Mutating a minibinder against a Leptospira anti-anti-sigma factor

The target was an anti-anti-sigma factor from an unclassified Leptospira.

Target sequence: MGMDELQIGYEKIESVMIFKFQGNINSFTSQRFLDALRKPLRQGAIILDLEDVNLITSQGIVALKELAELSFMNKSRVLLLNLSSSVKQVFEMAGIKNLFLVPENEEIAMKIASRPYR

Starting binder sequence: NEDDDDLDEEIYLNDEIVKYSVLADRALFRLNEYFANGGGGFSPESAEELIRKYQYAERKIPELIEELREVRRRR

Predicted structure:
Amino acid sequence: MGMDELQIGYEKIESVMIFKFQGNINSFTSQRFLDALRKPLRQGAIILDLEDVNLITSQGIVALKELAELSFMNKSRVLLLNLSSSVKQVFEMAGIKNLFLVPENEEIAMKIASRPYR
Amino acid sequence: NEDDDDLDEEIYLNDEIVKYSVLADRALFRLNEYFANGGGGFSPESAEELIRKYQYAERKIPELIEELREVRRRR
């Protein structure tokens, strides 16, 4: 898969949208990443399955920070699932670990997504 | 139901951690813009207020994380 590729799929389960991303989040793909999530995030909490995300670059980190800002502005949760160990390390080194909820599994993520935002 | 109350408290604490993390990131971003533009020029207290907001959020986050850990231990 090339550096400028990001495959984006989604499904809706019990009124919650779950997005699956495959590939990289970088300067070539970050706008597509954000564009896919902006409208869903206005409608409610979203779950992002990052199992097949291989690389997040500095421009990918900028996009994630913008996503967290949108989450705060819309009072809508962004829940992340299945971060690889390398992506977790990028989150730690970039200092963005606490910008997102990272539930243990999809079941817990669905429970959190269904609860009202305080 | 105590189990539901603990879950709701865990979710609240997670929401608060995200909130202060976003506020800290926002304050830092604005500070970087301020200094990149030669100090802003209009109000030194604007940078000072951003520093205070950043520091407050950075102090809150570890307190909330510890509180979250205690809630999770009861679960």

All structures and outcomes here were computed, and none was checked by experiment.

1. V22D/I61S was predicted to impair binding severely relative to the starting design, the first parent. Binder V22, on helix 1, had rested against target A68, E69 and F72, while I61 on helix 2 only grazed target N98. The variant could not be placed reliably on the target. A carboxylate in a largely nonpolar spot beside E69 was a plausible cause, though neither mutation was tested alone.

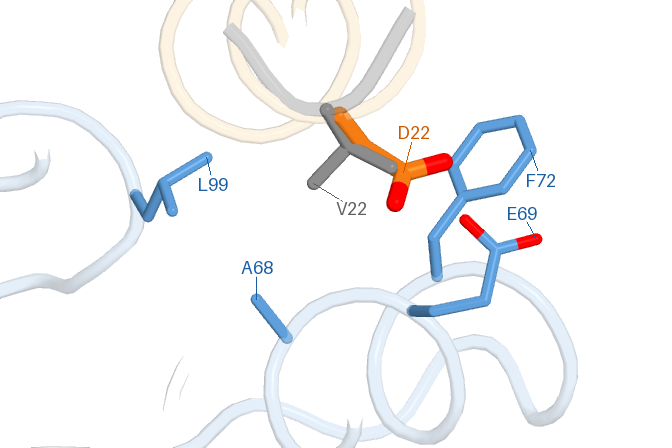
V22D laid onto the parent's pose, with the old side chain gray, the new one orange, and target A68, E69, F72 and L99 blue. Only one of the repeated predictions is pictured each time, with dashes for its possible hydrogen bonds; a bond that most other predictions lack is treated as absent in the text.

2. D8R/E9D was predicted to bind far worse. Binder D8 had formed a salt bridge with target R115, whereas E9 had no lasting partner. No dependable binding mode emerged, possibly because the charge reversal set one arginine against another.

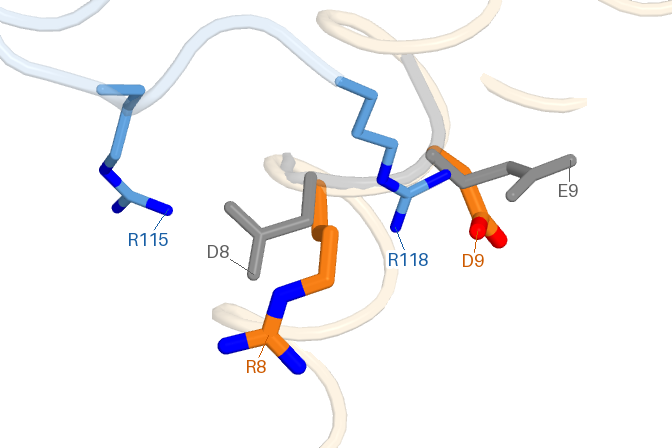
D8R/E9D laid onto the parent's pose, near target R115 and R118.

3. L7V/D8K underperformed badly in silico. Both binder residues had engaged target R115, L7 through packing and D8 through charge, and the variant's placement was uncertain. Valine has less reach than leucine and lysine would be expected to repel R115, so both interactions may have suffered.

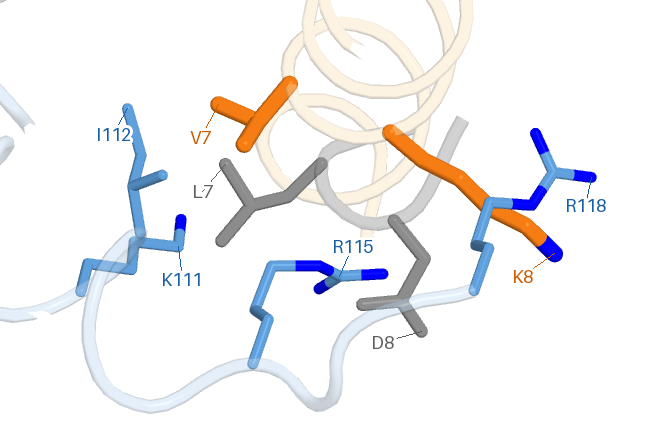
L7V/D8K with target K111, I112, R115 and R118.

4. V18M/I65T was predicted to diminish binding sharply. Binder V18 had nestled against target L99, F100 and L101, but methionine met target S71 instead, and binder S21 lost its hold on target N98 and L99. Position 65, on binder helix 2, brushed N98 before and after. New contacts near the binder's N-terminus did not compensate, and the longer side chain probably fitted the valine site poorly.

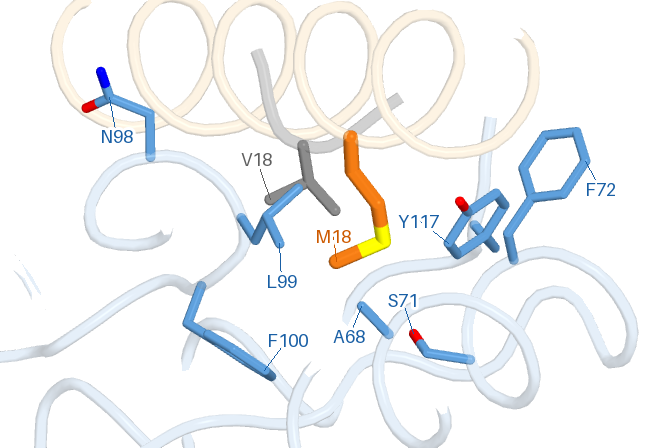
V18M among target S71, F72, L99 and F100.

5. With S21L/R26Y, the design was predicted to bind much worse. Binder S21 had hydrogen-bonded to the backbone of target N98, and binder R26 had paired with target E69 while leaning on F72. Leucine lacks the hydroxyl and tyrosine the charge for those polar interactions, which may explain why no convincing complex was found.

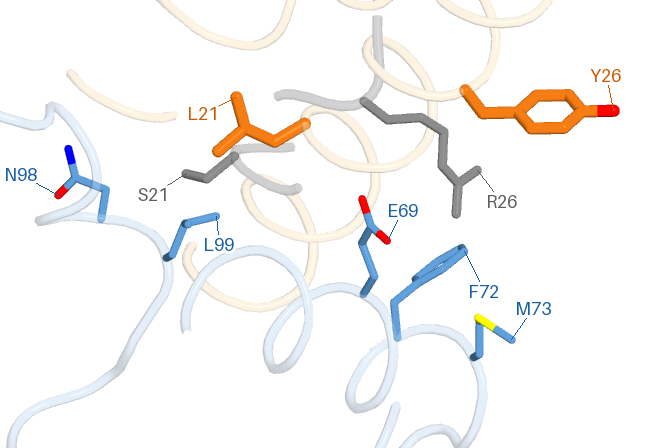
S21L/R26Y with target E69, F72, N98 and L99.

6. I17T/V22M was predicted to impair binding heavily. Threonine kept the contact with target N98, but methionine touched only target E69 and F72, giving up A68. The binder shifted, its N14 gaining a hydrogen bond to the N98 backbone while its V18 left target F100 and L101. Methionine may have been too long to preserve the original seating.

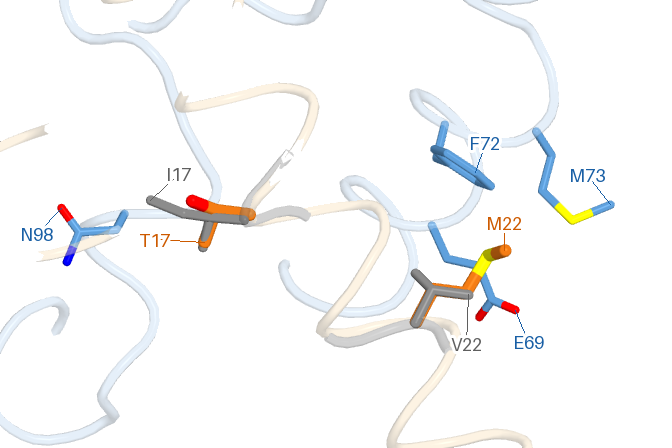
I17T/V22M near target E69, F72, M73 and N98, with the parent laid onto the new pose.

7. In silico, L7H/V18E underperformed the parent by a wide margin. Binder L7 had lain against target R115, and binder V18 against target L99, F100 and L101. The variant had no trustworthy pose to inspect, but burying a glutamate among those hydrophobic residues would likely be costly.

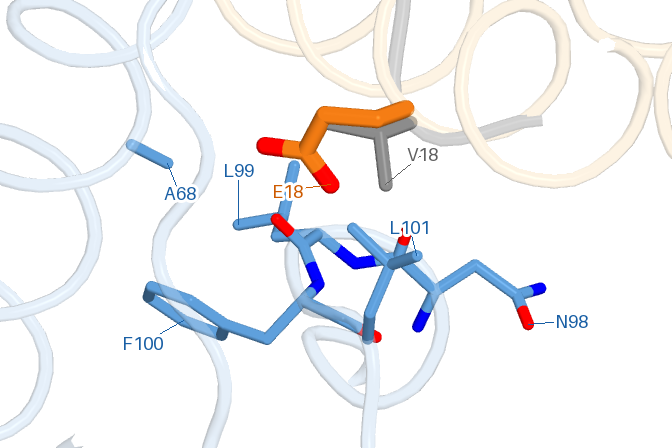
V18E laid onto the parent's pose, facing target L99, F100 and L101.

8. D8E/S21L was predicted to bind far worse. Glutamate preserved the salt bridge to target R115. Leucine still touched target L99 but lost serine's packing and backbone hydrogen bond at N98, and binder V18 came away from target F100 and L101. That pattern suggested S21L as the more disruptive mutation.

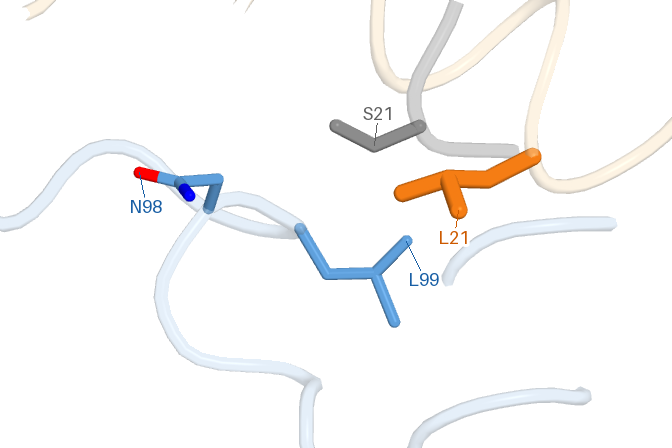
S21L beside target N98 and L99.

9. D25N/I65Q was predicted to improve binding, and both mutations were carried forward in the new parent. Binder D25 had made a salt bridge with target K65, which asparagine hardly reached. Binder Q65 skimmed target N98, just as isoleucine had. The contacts did not explain the gain, although the salt bridge was evidently dispensable in this variant.

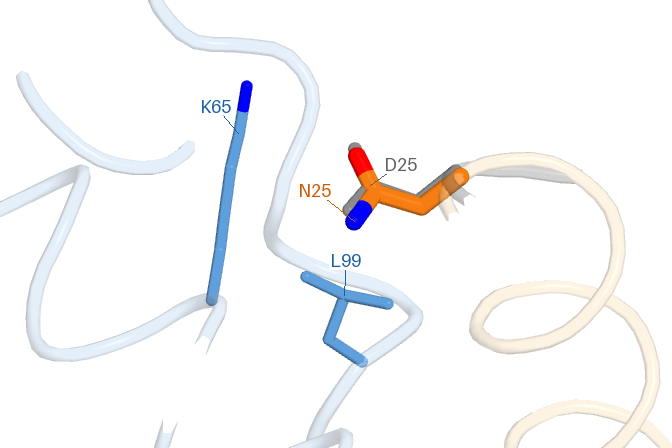
D25N near target K65 and L99.

10. I11W/D15T underperformed the new parent in silico. Binder I11 had contacted target I112 and R115, while the larger tryptophan spread across L101, P103, I108 and I112. Threonine stayed against target Y117 but reduced the salt bridge with R77 to a hydrogen bond. Binder S21 and R26 also lost packing against target L99 and F72, respectively. These losses may have outweighed the broader hydrophobic contact.

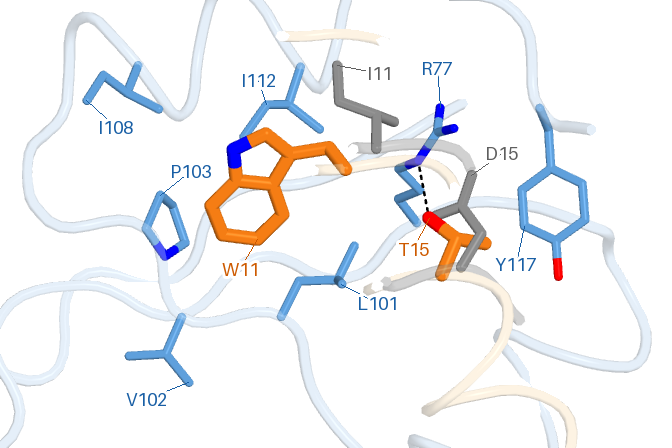
I11W/D15T with target R77, L101, P103, I108, I112 and Y117.

11. K19L/L23R was predicted to diminish binding greatly. Both binder positions had pressed against target F72. L19 continued to do so, but R23 made only a glancing contact, and added packing between binder R26 and target E69 did not make up the difference. Poorer nonpolar coverage of the F72 ring was one possible reason.

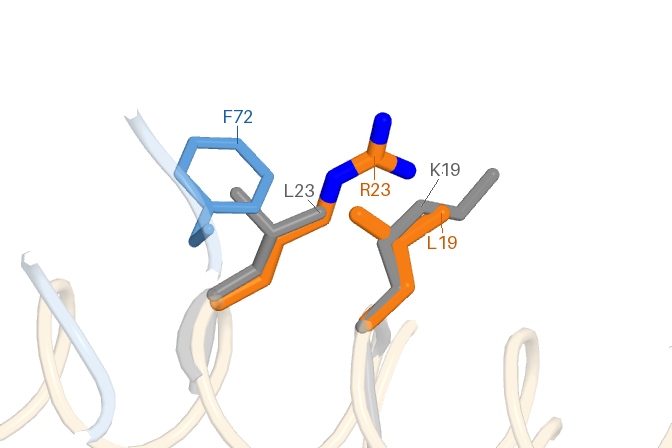
K19L/L23R around target F72.

12. The I11Q/I61M variant was predicted to bind much worse, and its position on the target was unresolved. Binder I11 had offered a nonpolar surface to target I112 and R115, a role that a polar glutamine would probably fill poorly. Binder I61 had been peripheral, but an effect of methionine there could not be excluded.

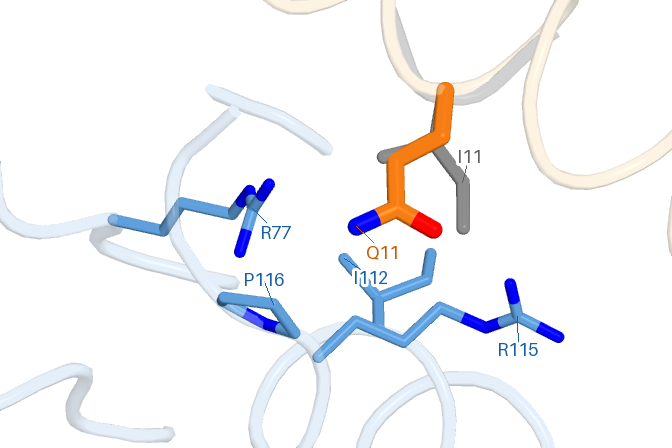
I11Q with target R77, I112, R115 and P116.

13. S21I/L23T was predicted to impair binding strongly. Isoleucine touched target L99 but could not replace serine's hydrogen bond to N98, and threonine lost target F72. The binder moved, drawing its V18 off target F100 and L101. The same contacts had vanished in variant 8, suggesting that bulk at binder position 21 disturbed the neighboring helical turn.

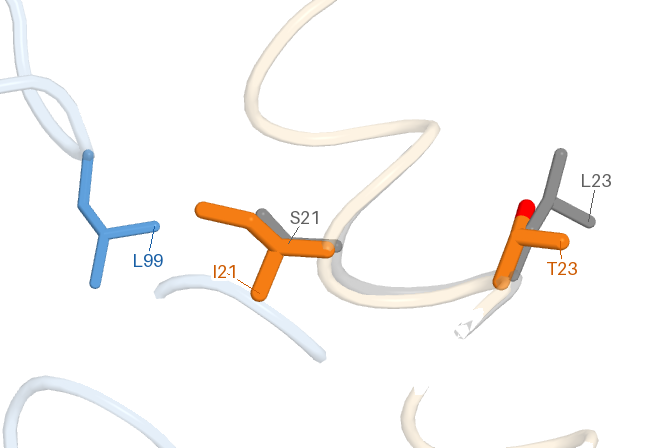
S21I/L23T near target L99, with the parent laid onto the new pose.

14. Y12D/V18L underperformed markedly in silico. Binder position 12 exchanged packing against target R118 for a salt bridge with R115. L18 retained only target L99 among valine's partners, while binder S21 lost target N98 and binder V22 lost target A68. Even a modestly larger hydrophobic residue seemed to upset the fit, though Y12D may have contributed.

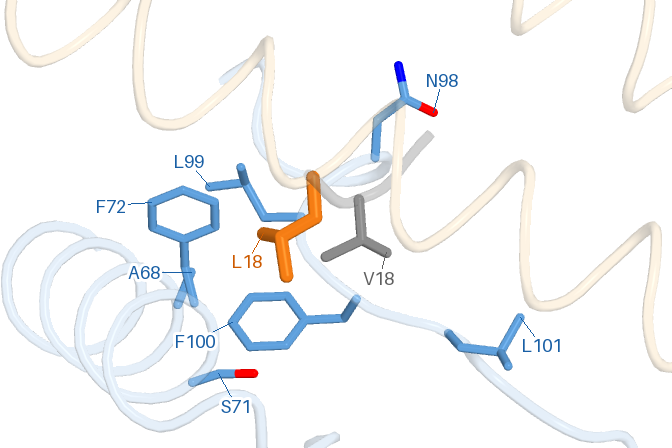
V18L among target A68, N98, L99, F100 and L101.

15. S21L/L23F was predicted to bind far worse, with no well-defined complex. The mutations removed the hydroxyl that bonded to target N98 and enlarged a side chain lying against target F72. Since every earlier S21L variant had also fared badly, this said little about phenylalanine itself.

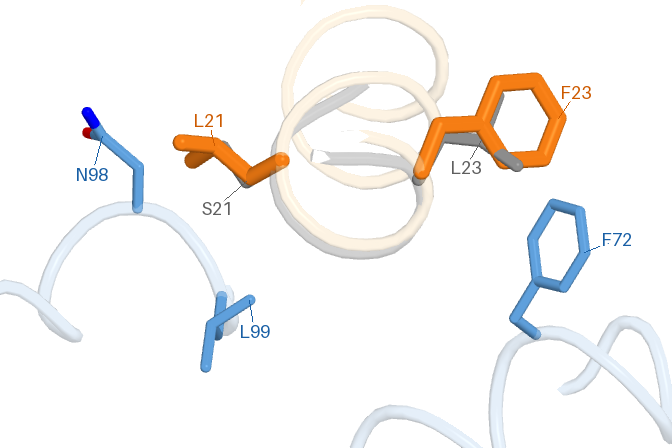
S21L/L23F laid onto the parent's pose, by target F72, N98 and L99.

16. L7F/Y20H was predicted to boost binding, and the variant became the parent. Where leucine had met target R115, phenylalanine lay against target K111, and binder K19 gained contact with target Y117. Neither tyrosine nor histidine at binder position 20 engaged the target consistently. An aromatic ring can pack well along a lysine side chain, which offered a possible explanation, but the two mutations were never separated.

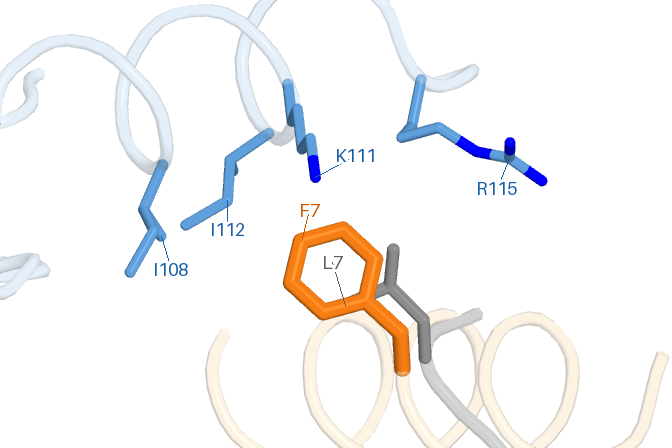
L7F with target I108, K111, I112 and R115.

17. V18Q/V22K was predicted to diminish binding drastically. Between them, the two binder valines had covered target L99 to L101 as well as A68, E69 and F72. No reliable arrangement was found with glutamine and lysine, presumably because long polar side chains suited this close, mostly hydrophobic surface poorly.

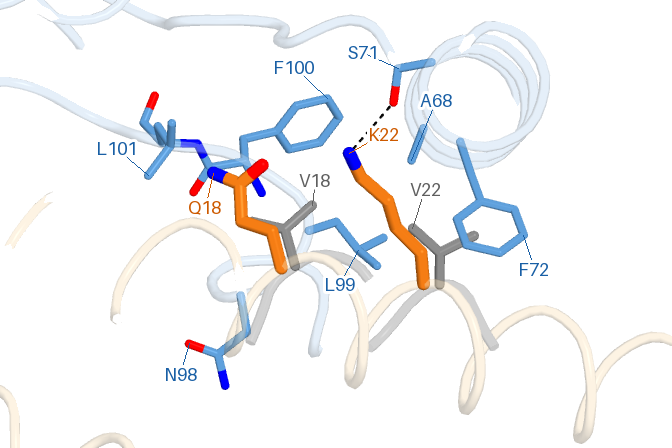
V18Q/V22K facing target A68, F72, L99, F100 and L101.

18. K19R/V22I was predicted to leave binding about unchanged, so the parent was kept. Arginine stayed on target F72 and hydrogen-bonded to Y117, whereas lysine had bonded to the backbone of target R118. Isoleucine held target A68 and F72 but not E69, and binder S21 lost contact with target L99. Being nonpolar and beta-branched like valine may have made isoleucine tolerable.

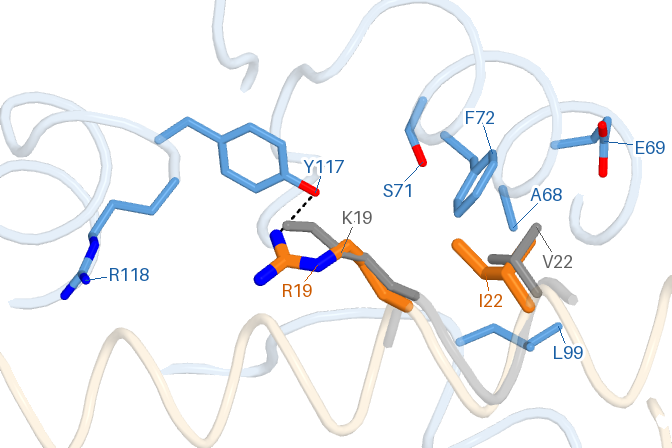
K19R/V22I with target A68, E69, F72, Y117 and R118.

19. L23A/I61Y underperformed the parent severely in silico. Alanine scarcely reached target F72, and binder R26 lost that ring too. Tyrosine extended from helix 2 to pack against and hydrogen-bond with target N98, but binder S21 lost its own bond to the N98 backbone. Either uncovering F72 or displacing the serine could have been responsible.

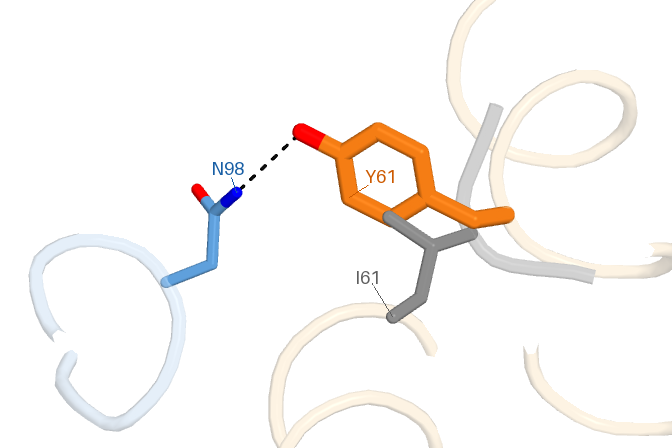
I61Y beside target N98.

The best design overall was variant 16, which carried L7F/Y20H/D25N/I65Q. It had a confidently modelled interface and was predicted to bind far better than the starting design.

Final binder sequence: NEDDDDFDEEIYLNDEIVKHSVLANRALFRLNEYFANGGGGFSPESAEELIRKYQYAERKIPELQEELREVRRRR

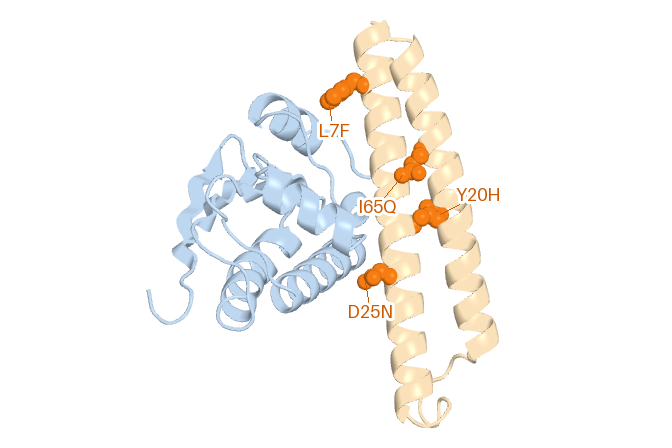
The final complex, with the target pale blue, the binder pale orange and the side chains changed from the start as orange spheres.

For this target, the predictions favored an interface carried by binder helix 1, with compact residues at its center: V18 against target L99, F100 and L101, S21 hydrogen-bonded to the target N98 backbone, and valine or perhaps isoleucine at position 22 against target A68 and F72. Around them, binder K19, L23 and R26 covered target F72, and nonpolar I11 met target I112 and R115. The favored designs also kept complementary charges, pairing binder D8, D15 and R26 with target R115, R77 and E69, respectively. The predicted gains came from the margins, with an aromatic residue at binder position 7 and a neutral amide at 25, each accompanied by a second mutation.

Because mutations always came in pairs, the things to avoid were inferred from patterns. The predictions disfavored longer or polar side chains at binder position 18, bulky hydrophobic ones at 21, charged or long flexible ones at 22, a positive charge at 8, and every tested replacement of L23. New contacts elsewhere never rescued a variant that had lost the V18 packing or the S21 hydrogen bond.